Fitting an antibody to an acidic face of ribonuclease VapC

How does a protein grip a surface where carboxylates lie among greasy side chains? Charged groups give up water reluctantly and need partners in return, while nonpolar patches need a close fit. This largely helical face of ribonuclease VapC, from Cyanophyceae, poses both problems to an antibody Fv.

The target sequence is: MNIILDACAVIAYIRDETGAEQVENYLADEQHTCLIHVINLCEVYYDVLRDSSRTEAEAMLDDLKAIGVIFRDDIDQNFWQAVASYKATIRRVSLADCFALALTKRINGMLLTSDHKEFDPIVPLGICQINFIR

The starting heavy and light chains are: VH: QVQLVQSGPEVKKPGTSMKISCKASGFAFSNYSMQWVRQARGQRLEWIGWINNDDDRTNYAQKFQERVTITRDMSTSTAYMELSSLRSEDTAVYYCAAMGLFRWRGTYWGQGTLVTVSS VL: DIQMTQSPSSLSASVGDRVTITCRASQSIRKFLNWYQQKPGRAPKLLIYAADKLHSGVPSRFSGSGSGTDFTLTISSLQPEDFATYYCQQFLRKPLTFGQGTKLEIK

Computed backbone of the complex, before any changes:
């Protein structure tokens, strides 16, 4: 199954926050493929850059690749038009979260997040499967 | 320069408790988790547990769950490990280690603290 | 708990030798494996992380390989300072577990 990680799920994993164990389970299971869109990865990168250093941010990228996270860079017209449609029609959703939704929908995956404030209102819309790590 | 400085050696009697400090400097303490491992003479390294310095959430190996308490003090950038109900088999060198932003890299280690439990 | 088994338990070798140490996990840990070097009376030192990534400042004669359950640490040309005990450690799941160690001694 394709597991799409948003930035907060990755941050929970790398900083050992509550819910990290659920991310571990998906990363450990060879029947699952863990992926992140580069726009959401950008959010992880600048979060690490602000709190630590460029060296730590570069190490984060290398480590995510080493443990098997796939970086997706989908930005073809059909994809970004889907992103734009979500941004236009869903109240109070960030553009980056629309990328995560569009990727999850495109590959019939499951979006993994800890952001209840952002995603609780989105769940009943039925766009894709959304699971919370905490 | 990154440093982890542990408290000095201890000699304890069975049934008592010990508490080791691990003072960190040279990195943003809140961005690290601190793990504790021990090594009895001639034995493998044994993981005790860790603490997330930011939110003080802990995880302990089941073997130690009932006897260990790991804490931290953000104002002094110091982690603590307390082991109660000491037994002679708890005699070991105890290490703290800082695990960077990624919990899988034991990059910086304290010098070790010998705890001897004898009657 | 994930059990880590190292082989051999001890090894004698000469300066200049190529040395191979193996580590087996009781279940797949993908690439969630570290290698540490420990000299007597000293704290462990990280050598290799994520199975095959060389930690900063570690000489290039050290390399790691493997994925899943079987992993290898290789020292391509042994140096006098490499005589130590080597430990593998999985970091996929808590509790983090170490192999029993491989003592590398001078022949």
């Amino acid at each position: 199954m394709n597991i799409i990680l948003d930035a907060c799920a990755v941050i929970a994993y790398i900083r050992d926050e509550t819910g990290a164990e659920q991310v571990e389970n998906y990363l450990a299971d060879e029947q699952h493929t863990c992926l992140i869109h580069v726009i959401n990865l950008c959010e992880v990168y600048y979060d690490v850059l602000r709190d630590s250093s460029r060296t730590e941010a570069e190490a984060m990228l290398d480590d995510l690749k080493a443990i098997g996270v796939i970086f997706r860079d989908d930005i073809d017209q059909n994809f970004w038009q889907a992103v734009a449609s979500y941004k236009a029609t869903i109240r109070r959703v960030s553009l980056a979260d629309c990328f995560a939704l569009a990727l999850t929908k495109r590959i019939n995956g499951m979006l993994l997040t800890s952001d209840h404030k952002e995603f609780d209102p989105i769940v009943p819309l039925g766009i894709c499967q959304i699971n919370f790590i905490r | 320069q990154v440093q982890l400085v542990q408290s000095g050696p201890e000699v304890k009697k069975p049934g008592t408790s010990m508490k080791i400090s691990c003072k960190a400097s040279g990195f943003a303490f809140s961005n690290y988790s601190m793990q504790w491992v021990r090594q009895a003479r001639g034995q493998r390294l044994e993981w005790i547990g860790w603490i997330n310095n930011d939110d003080d959430r802990t995880n302990y190996a089941q073997k130690f769950q009932e006897r260990v308490t790991i804490t931290r003090d953000m104002s002094t950038s110091t982690a603590y490990m307390e082991l109660s109900s000491l037994r002679s088999e708890d005699t070991a060198v105890y290490y703290c280690a800082a695990m960077g932003l990624f919990r899988w890299r034991g990059t910086y280690w304290g010098q070790g603290t010998l705890v001897t439990v004898s009657s | 708990d994930i059990q880590m088994t190292q082989s051999p338990s001890s090894l004698s070798a000469s300066v200049g030798d190529r040395v191979t140490i193996t580590c087996r996990a009781s279940q797949s840990i993908r690439k969630f494996l570290n290698w540490y070097q420990q000299k007597p009376g000293r704290a462990p030192k990280l050598l290799i992380y994520a199975a095959d990534k060389l930690h900063s400042g570690v000489p290039s004669r050290f390399s790691g390989s493997g994925s899943g359950t079987d992993f290898t640490l290789t020292i391509s040309s042994l140096q006098p300072e490499d005589f130590a005990t080597y430990y593998c450690q999985q970091f996929l799941r808590k509790p983090l577990t170490f192999g029993q160690g491989t003592k590398l001694e001078i022949k």

Numbering is sequential along each chain, and antibody residues are marked heavy or light. All structures and binding changes here come from computation, and no measurement has confirmed them. Each variant is built on and compared with the current lead, initially the starting design.

What does one added hydroxyl do in heavy Phe102Tyr? The phenylalanine, in CDR-H3, lies against target Ile14, Ala59, Met60 and Asp63. The mutation is computed to be unfavorable and is set aside. Tyrosine keeps target Ile14 and reaches Val48 but leaves the other three, perhaps because the longer, more polar ring cannot sit in the same place.

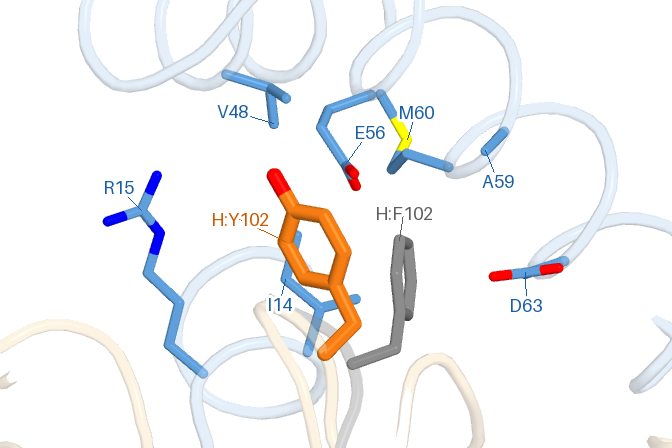
Heavy Phe102Tyr near target Ile14, Val48, Met60 and Asp63, with the old side chain gray, the new one orange and target residues blue. Each close-up shows one of several predicted models, with close polar atoms joined by dashes; some don't hold up in repeat predictions, and the text doesn't count them.

What happens when CDR-L1 takes light Arg30Glu and light Phe32Leu together? Both original residues touch target Leu27, the arginine also hydrogen-bonding to its backbone and the phenylalanine also covering target Ile67. This variant is expected to be a much weaker binder. No reliable complex emerges; either the added negative charge or the lost ring could be responsible.

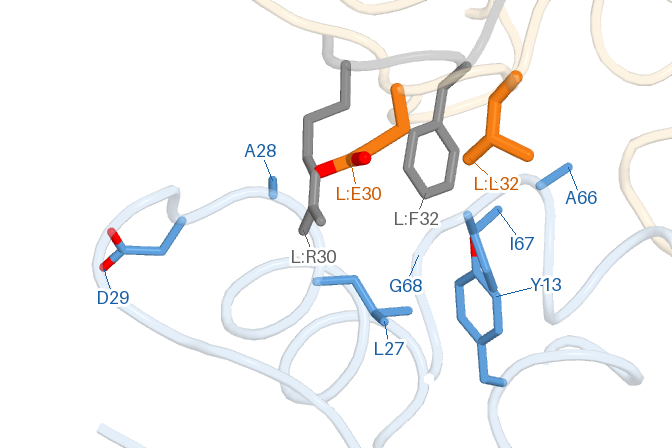
Light Arg30Glu and Phe32Leu near target Leu27, Asp29 and Ile67.

How does a smaller side chain fare in heavy Trp104Val? The CDR-H3 tryptophan contacts target Tyr13, Asp63 and Ile67 and donates a hydrogen bond to Asp63. The predicted effect is positive, and this variant becomes the current lead. Valine touches only target Asp63, but heavy Phe102 now reaches target Tyr13 and light Ala50 meets target Ala66. Some other contacts lapse, yet removing bulk may let the neighbors settle better.

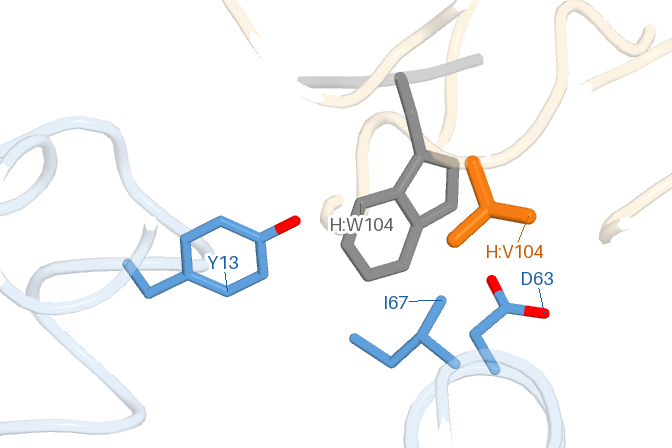
Heavy Trp104Val beside target Tyr13, Asp63 and Ile67.

What about heavy Arg103Pro, next door? The arginine forms salt bridges with target Asp16 and Glu24 and rests on Tyr13. The mutation is expected to reduce affinity sharply, and the complex cannot be modelled with confidence. Proline offers the carboxylates nothing and may also distort the loop.

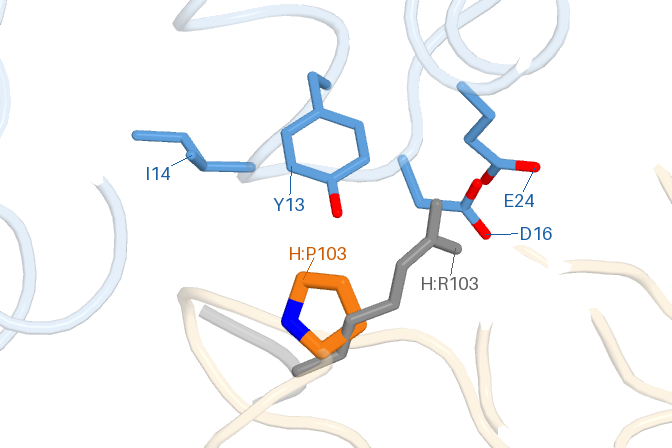
Heavy Arg103Pro among target Tyr13, Asp16 and Glu24.

What follows from light Arg93His in CDR-L3, where the arginine hydrogen-bonds to target Asn25? The predicted effect is strongly negative. Histidine merely grazes target Glu24, and although new contacts appear elsewhere, heavy Arg103 loses its salt bridge to that glutamate. The shorter, mostly neutral side chain may thus unsettle a wider polar network.

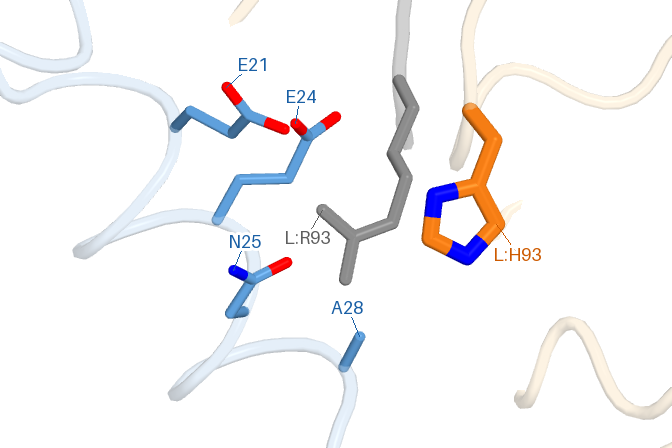
Light Arg93His near target Glu21, Glu24 and Asn25.

Now to CDR-H2: what does heavy Arg57Ile do? This arginine hydrogen-bonds to the backbone of target Arg15 and Asp16. The mutation is computed to be highly unfavorable, leaving no dependable binding geometry. An isoleucine side chain cannot donate hydrogen bonds, a likely explanation.

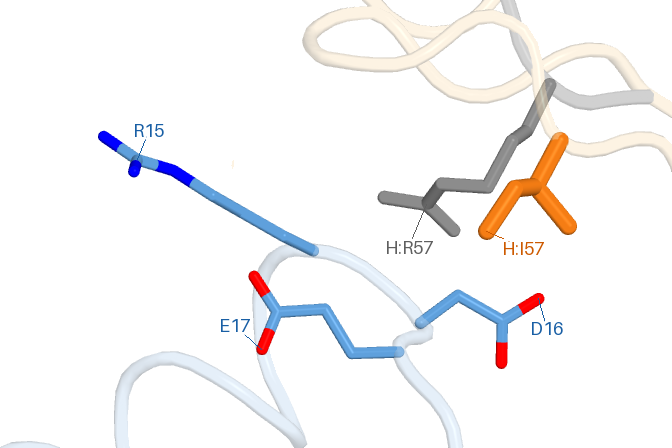
Heavy Arg57Ile beside target Arg15, Asp16 and Glu17.

Suppose two charges go at once, through heavy Asp54Ile and heavy Arg105Tyr? The aspartate pairs with target Arg15 but sits near the like charges of Glu17 and Asp51; the arginine pairs with target Asp63. A far weaker binder is expected, and its placement is uncertain. Losing two salt bridges may outweigh any relief from repulsion, though the mutations cannot be judged separately.

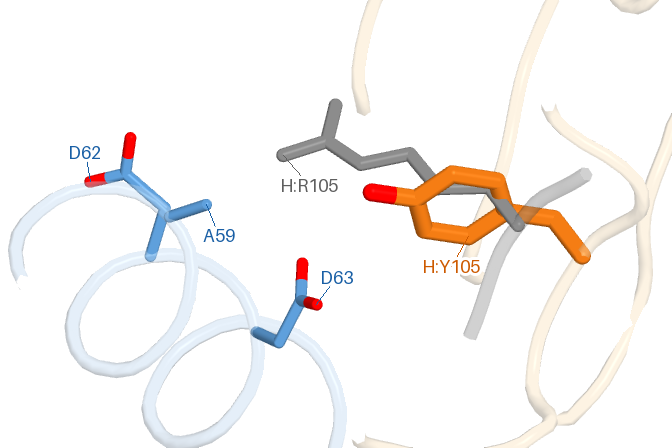
Heavy Arg105Tyr near target Ala59, Asp62 and Asp63.

How does an imidazole compare at the arginine bridging target Asp16 and Glu24, in heavy Arg103His? The predicted effect is large and negative, again without a trustworthy complex. Since histidine lacks proline's backbone constraint, the missing reach and positive charge look like the shared cause.

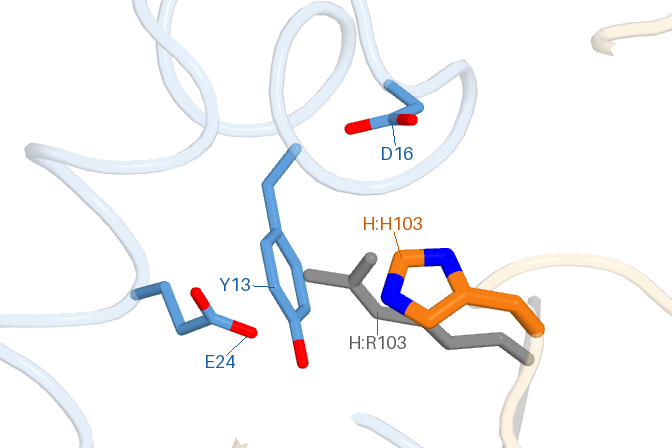
Heavy Arg103His among target Tyr13, Asp16 and Glu24.

What comes of trading a ring for a flexible chain in light Phe91Met? This CDR-L3 phenylalanine leans on target Ile67. The mutation is expected to reduce affinity greatly, and no convincing docking results. One contact hardly explains so much; the ring may also support the surrounding loops.

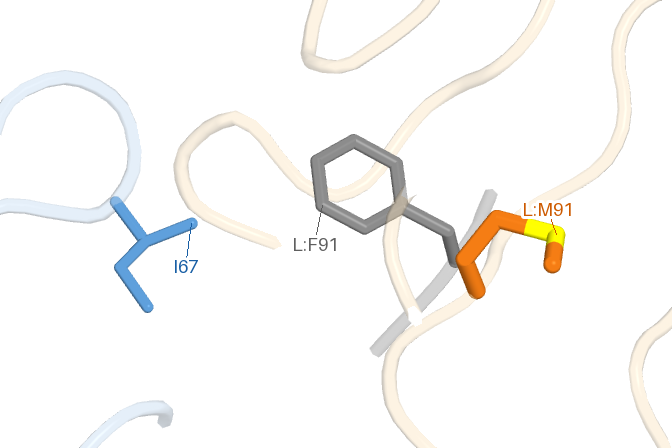
Light Phe91Met beside target Ile67.

And light Ser28His with light Phe32Tyr? The serine hydrogen-bonds to target Glu30, while the phenylalanine covers target Ile67. The pair is computed to be very unfavorable, with the antibody's position left unresolved. Histidine might disrupt the hydrogen bond, or the tyrosine hydroxyl might suit the nonpolar patch poorly.

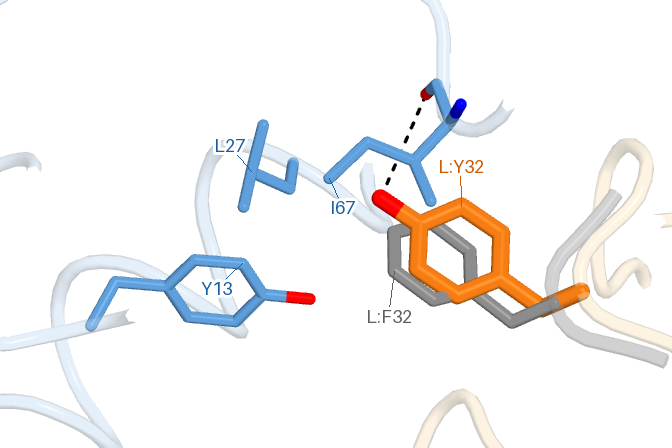
Light Phe32Tyr near target Tyr13, Leu27 and Ile67.

What do heavy Asn53Arg and heavy Phe102Thr do together? The CDR-H2 asparagine has no lasting target contact, whereas the phenylalanine now touches target Tyr13, Ile14, Asp63, Leu64 and Ile67. This variant is expected to be a stronger binder and takes over as the current lead. The arginine forms a salt bridge with target Asp51, despite nearby target Arg15. Threonine keeps target Ile14 and, unlike the tyrosine tried earlier, hydrogen-bonds to Asp63. Either new polar partnership could explain the gain.

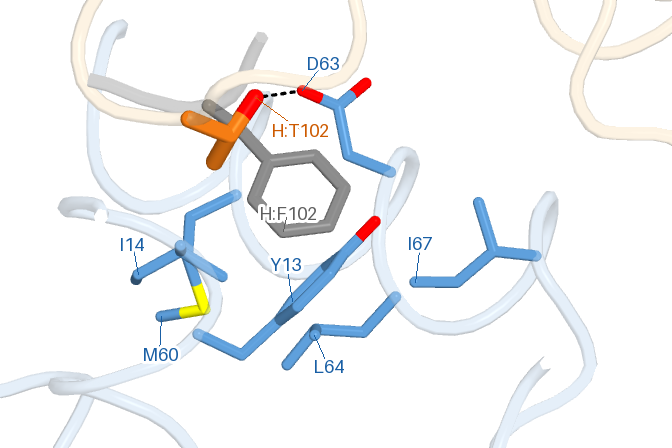
Heavy Phe102Thr near target Ile14, Met60 and Asp63.

What does light Arg30Thr do alone? Here the arginine hydrogen-bonds to the backbone of target Leu27 and touches Ala28 and Glu30. Predicted affinity is essentially unchanged, so the current lead stays. Threonine preserves the backbone bond and the Ala28 contact, suggesting that positive charge is dispensable here.

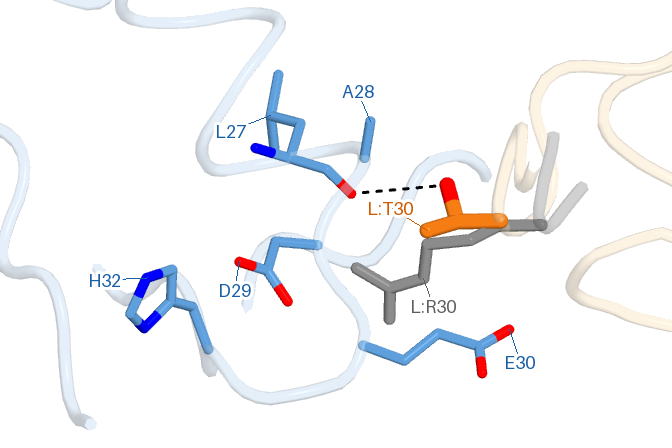
Light Arg30Thr beside target Leu27, Ala28 and Glu30.

Where do heavy Arg103Tyr and light Lys53Arg take us? The heavy arginine still bridges target Asp16 and Glu24, and the CDR-L2 lysine touches target Ala66. The predicted effect is negative. Light Arg53 keeps that contact, while the tyrosine lies against target Ile14, Arg15 and Asp16, and light Lys94 picks up target Glu24. The two lost salt bridges are the likelier cause, though the pairing prevents certainty.

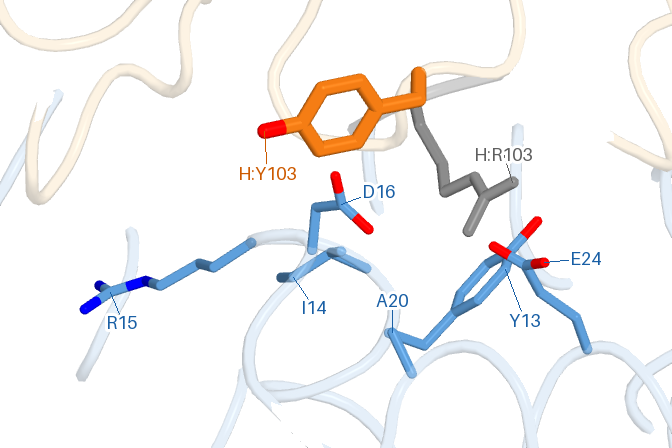
Heavy Arg103Tyr near target Ile14, Arg15, Asp16 and Glu24.

What about a framework mutation, light Tyr49His? The tyrosine only brushes target Asp63 and Ala66. The change is expected to reduce affinity and is dropped. Histidine retains a faint touch on target Asp63, and such marginal contacts do not explain the result.

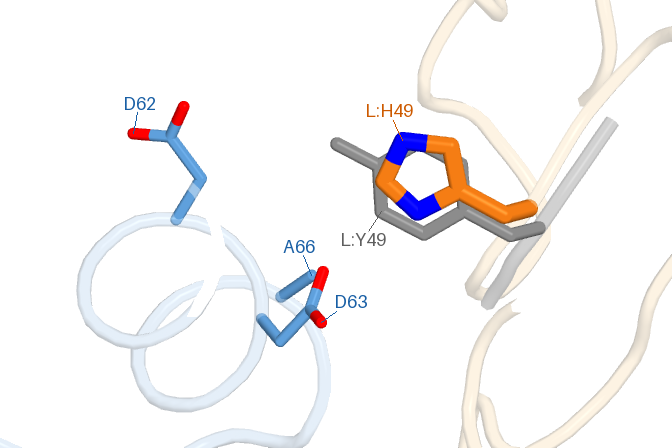
Light Tyr49His near target Asp62, Asp63 and Ala66.

How does heavy Leu101Tyr fare in CDR-H3, where leucine rests against target Val48 and Glu56? It is expected to enhance affinity and is carried forward. Tyrosine keeps both contacts, adds target Ser52, and hydrogen-bonds to target Arg15 and Asp51. Its ring probably preserves the packing while its hydroxyl reaches partners that leucine cannot use.

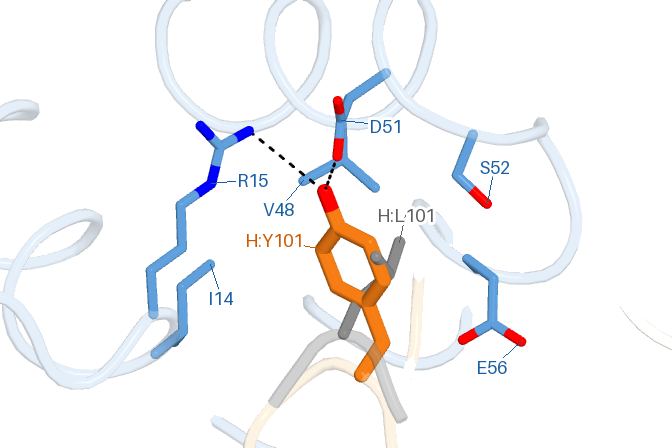
Heavy Leu101Tyr among target Arg15, Val48, Asp51, Ser52 and Glu56.

The best design overall therefore combines heavy Asn53Arg, Leu101Tyr, Phe102Thr and Trp104Val with the original light chain. It is predicted to bind far more strongly than the start, through a confidently modelled interface, although heavy Arg53 now lies against target Arg15 and no longer pairs with Asp51.

Its sequences are: VH: QVQLVQSGPEVKKPGTSMKISCKASGFAFSNYSMQWVRQARGQRLEWIGWINRDDDRTNYAQKFQERVTITRDMSTSTAYMELSSLRSEDTAVYYCAAMGYTRVRGTYWGQGTLVTVSS VL: DIQMTQSPSSLSASVGDRVTITCRASQSIRKFLNWYQQKPGRAPKLLIYAADKLHSGVPSRFSGSGSGTDFTLTISSLQPEDFATYYCQQFLRKPLTFGQGTKLEIK

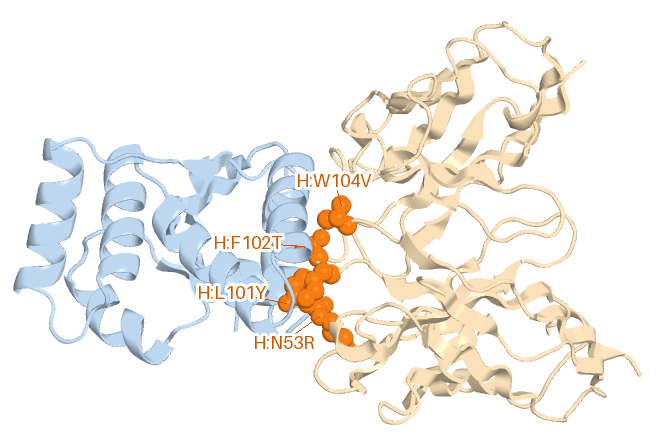
The final complex, with the target pale blue, the antibody pale orange and side chains that differ from the start as orange spheres.

So what does this target want? The predictions favor long, positive side chains facing its acids and polar groups: heavy Arg103 between target Asp16 and Glu24, heavy Arg57 at target Asp16, light Arg93 at target Asn25 and, less certainly, heavy Arg105 at target Asp63. They favor keeping light Phe91, and probably light Phe32, over target Ile67, along with light Tyr49 in the framework.

In CDR-H3 they favor a hydrogen-bonding aromatic at heavy 101, a compact side chain at heavy 104, and threonine at heavy 102, tested only alongside heavy Arg53. Light 30 accepts either arginine or threonine. The changes to avoid, on these predictions, are neutralizing the key arginines, altering the light-chain rings, and placing tyrosine at heavy 102 or tryptophan at heavy 104.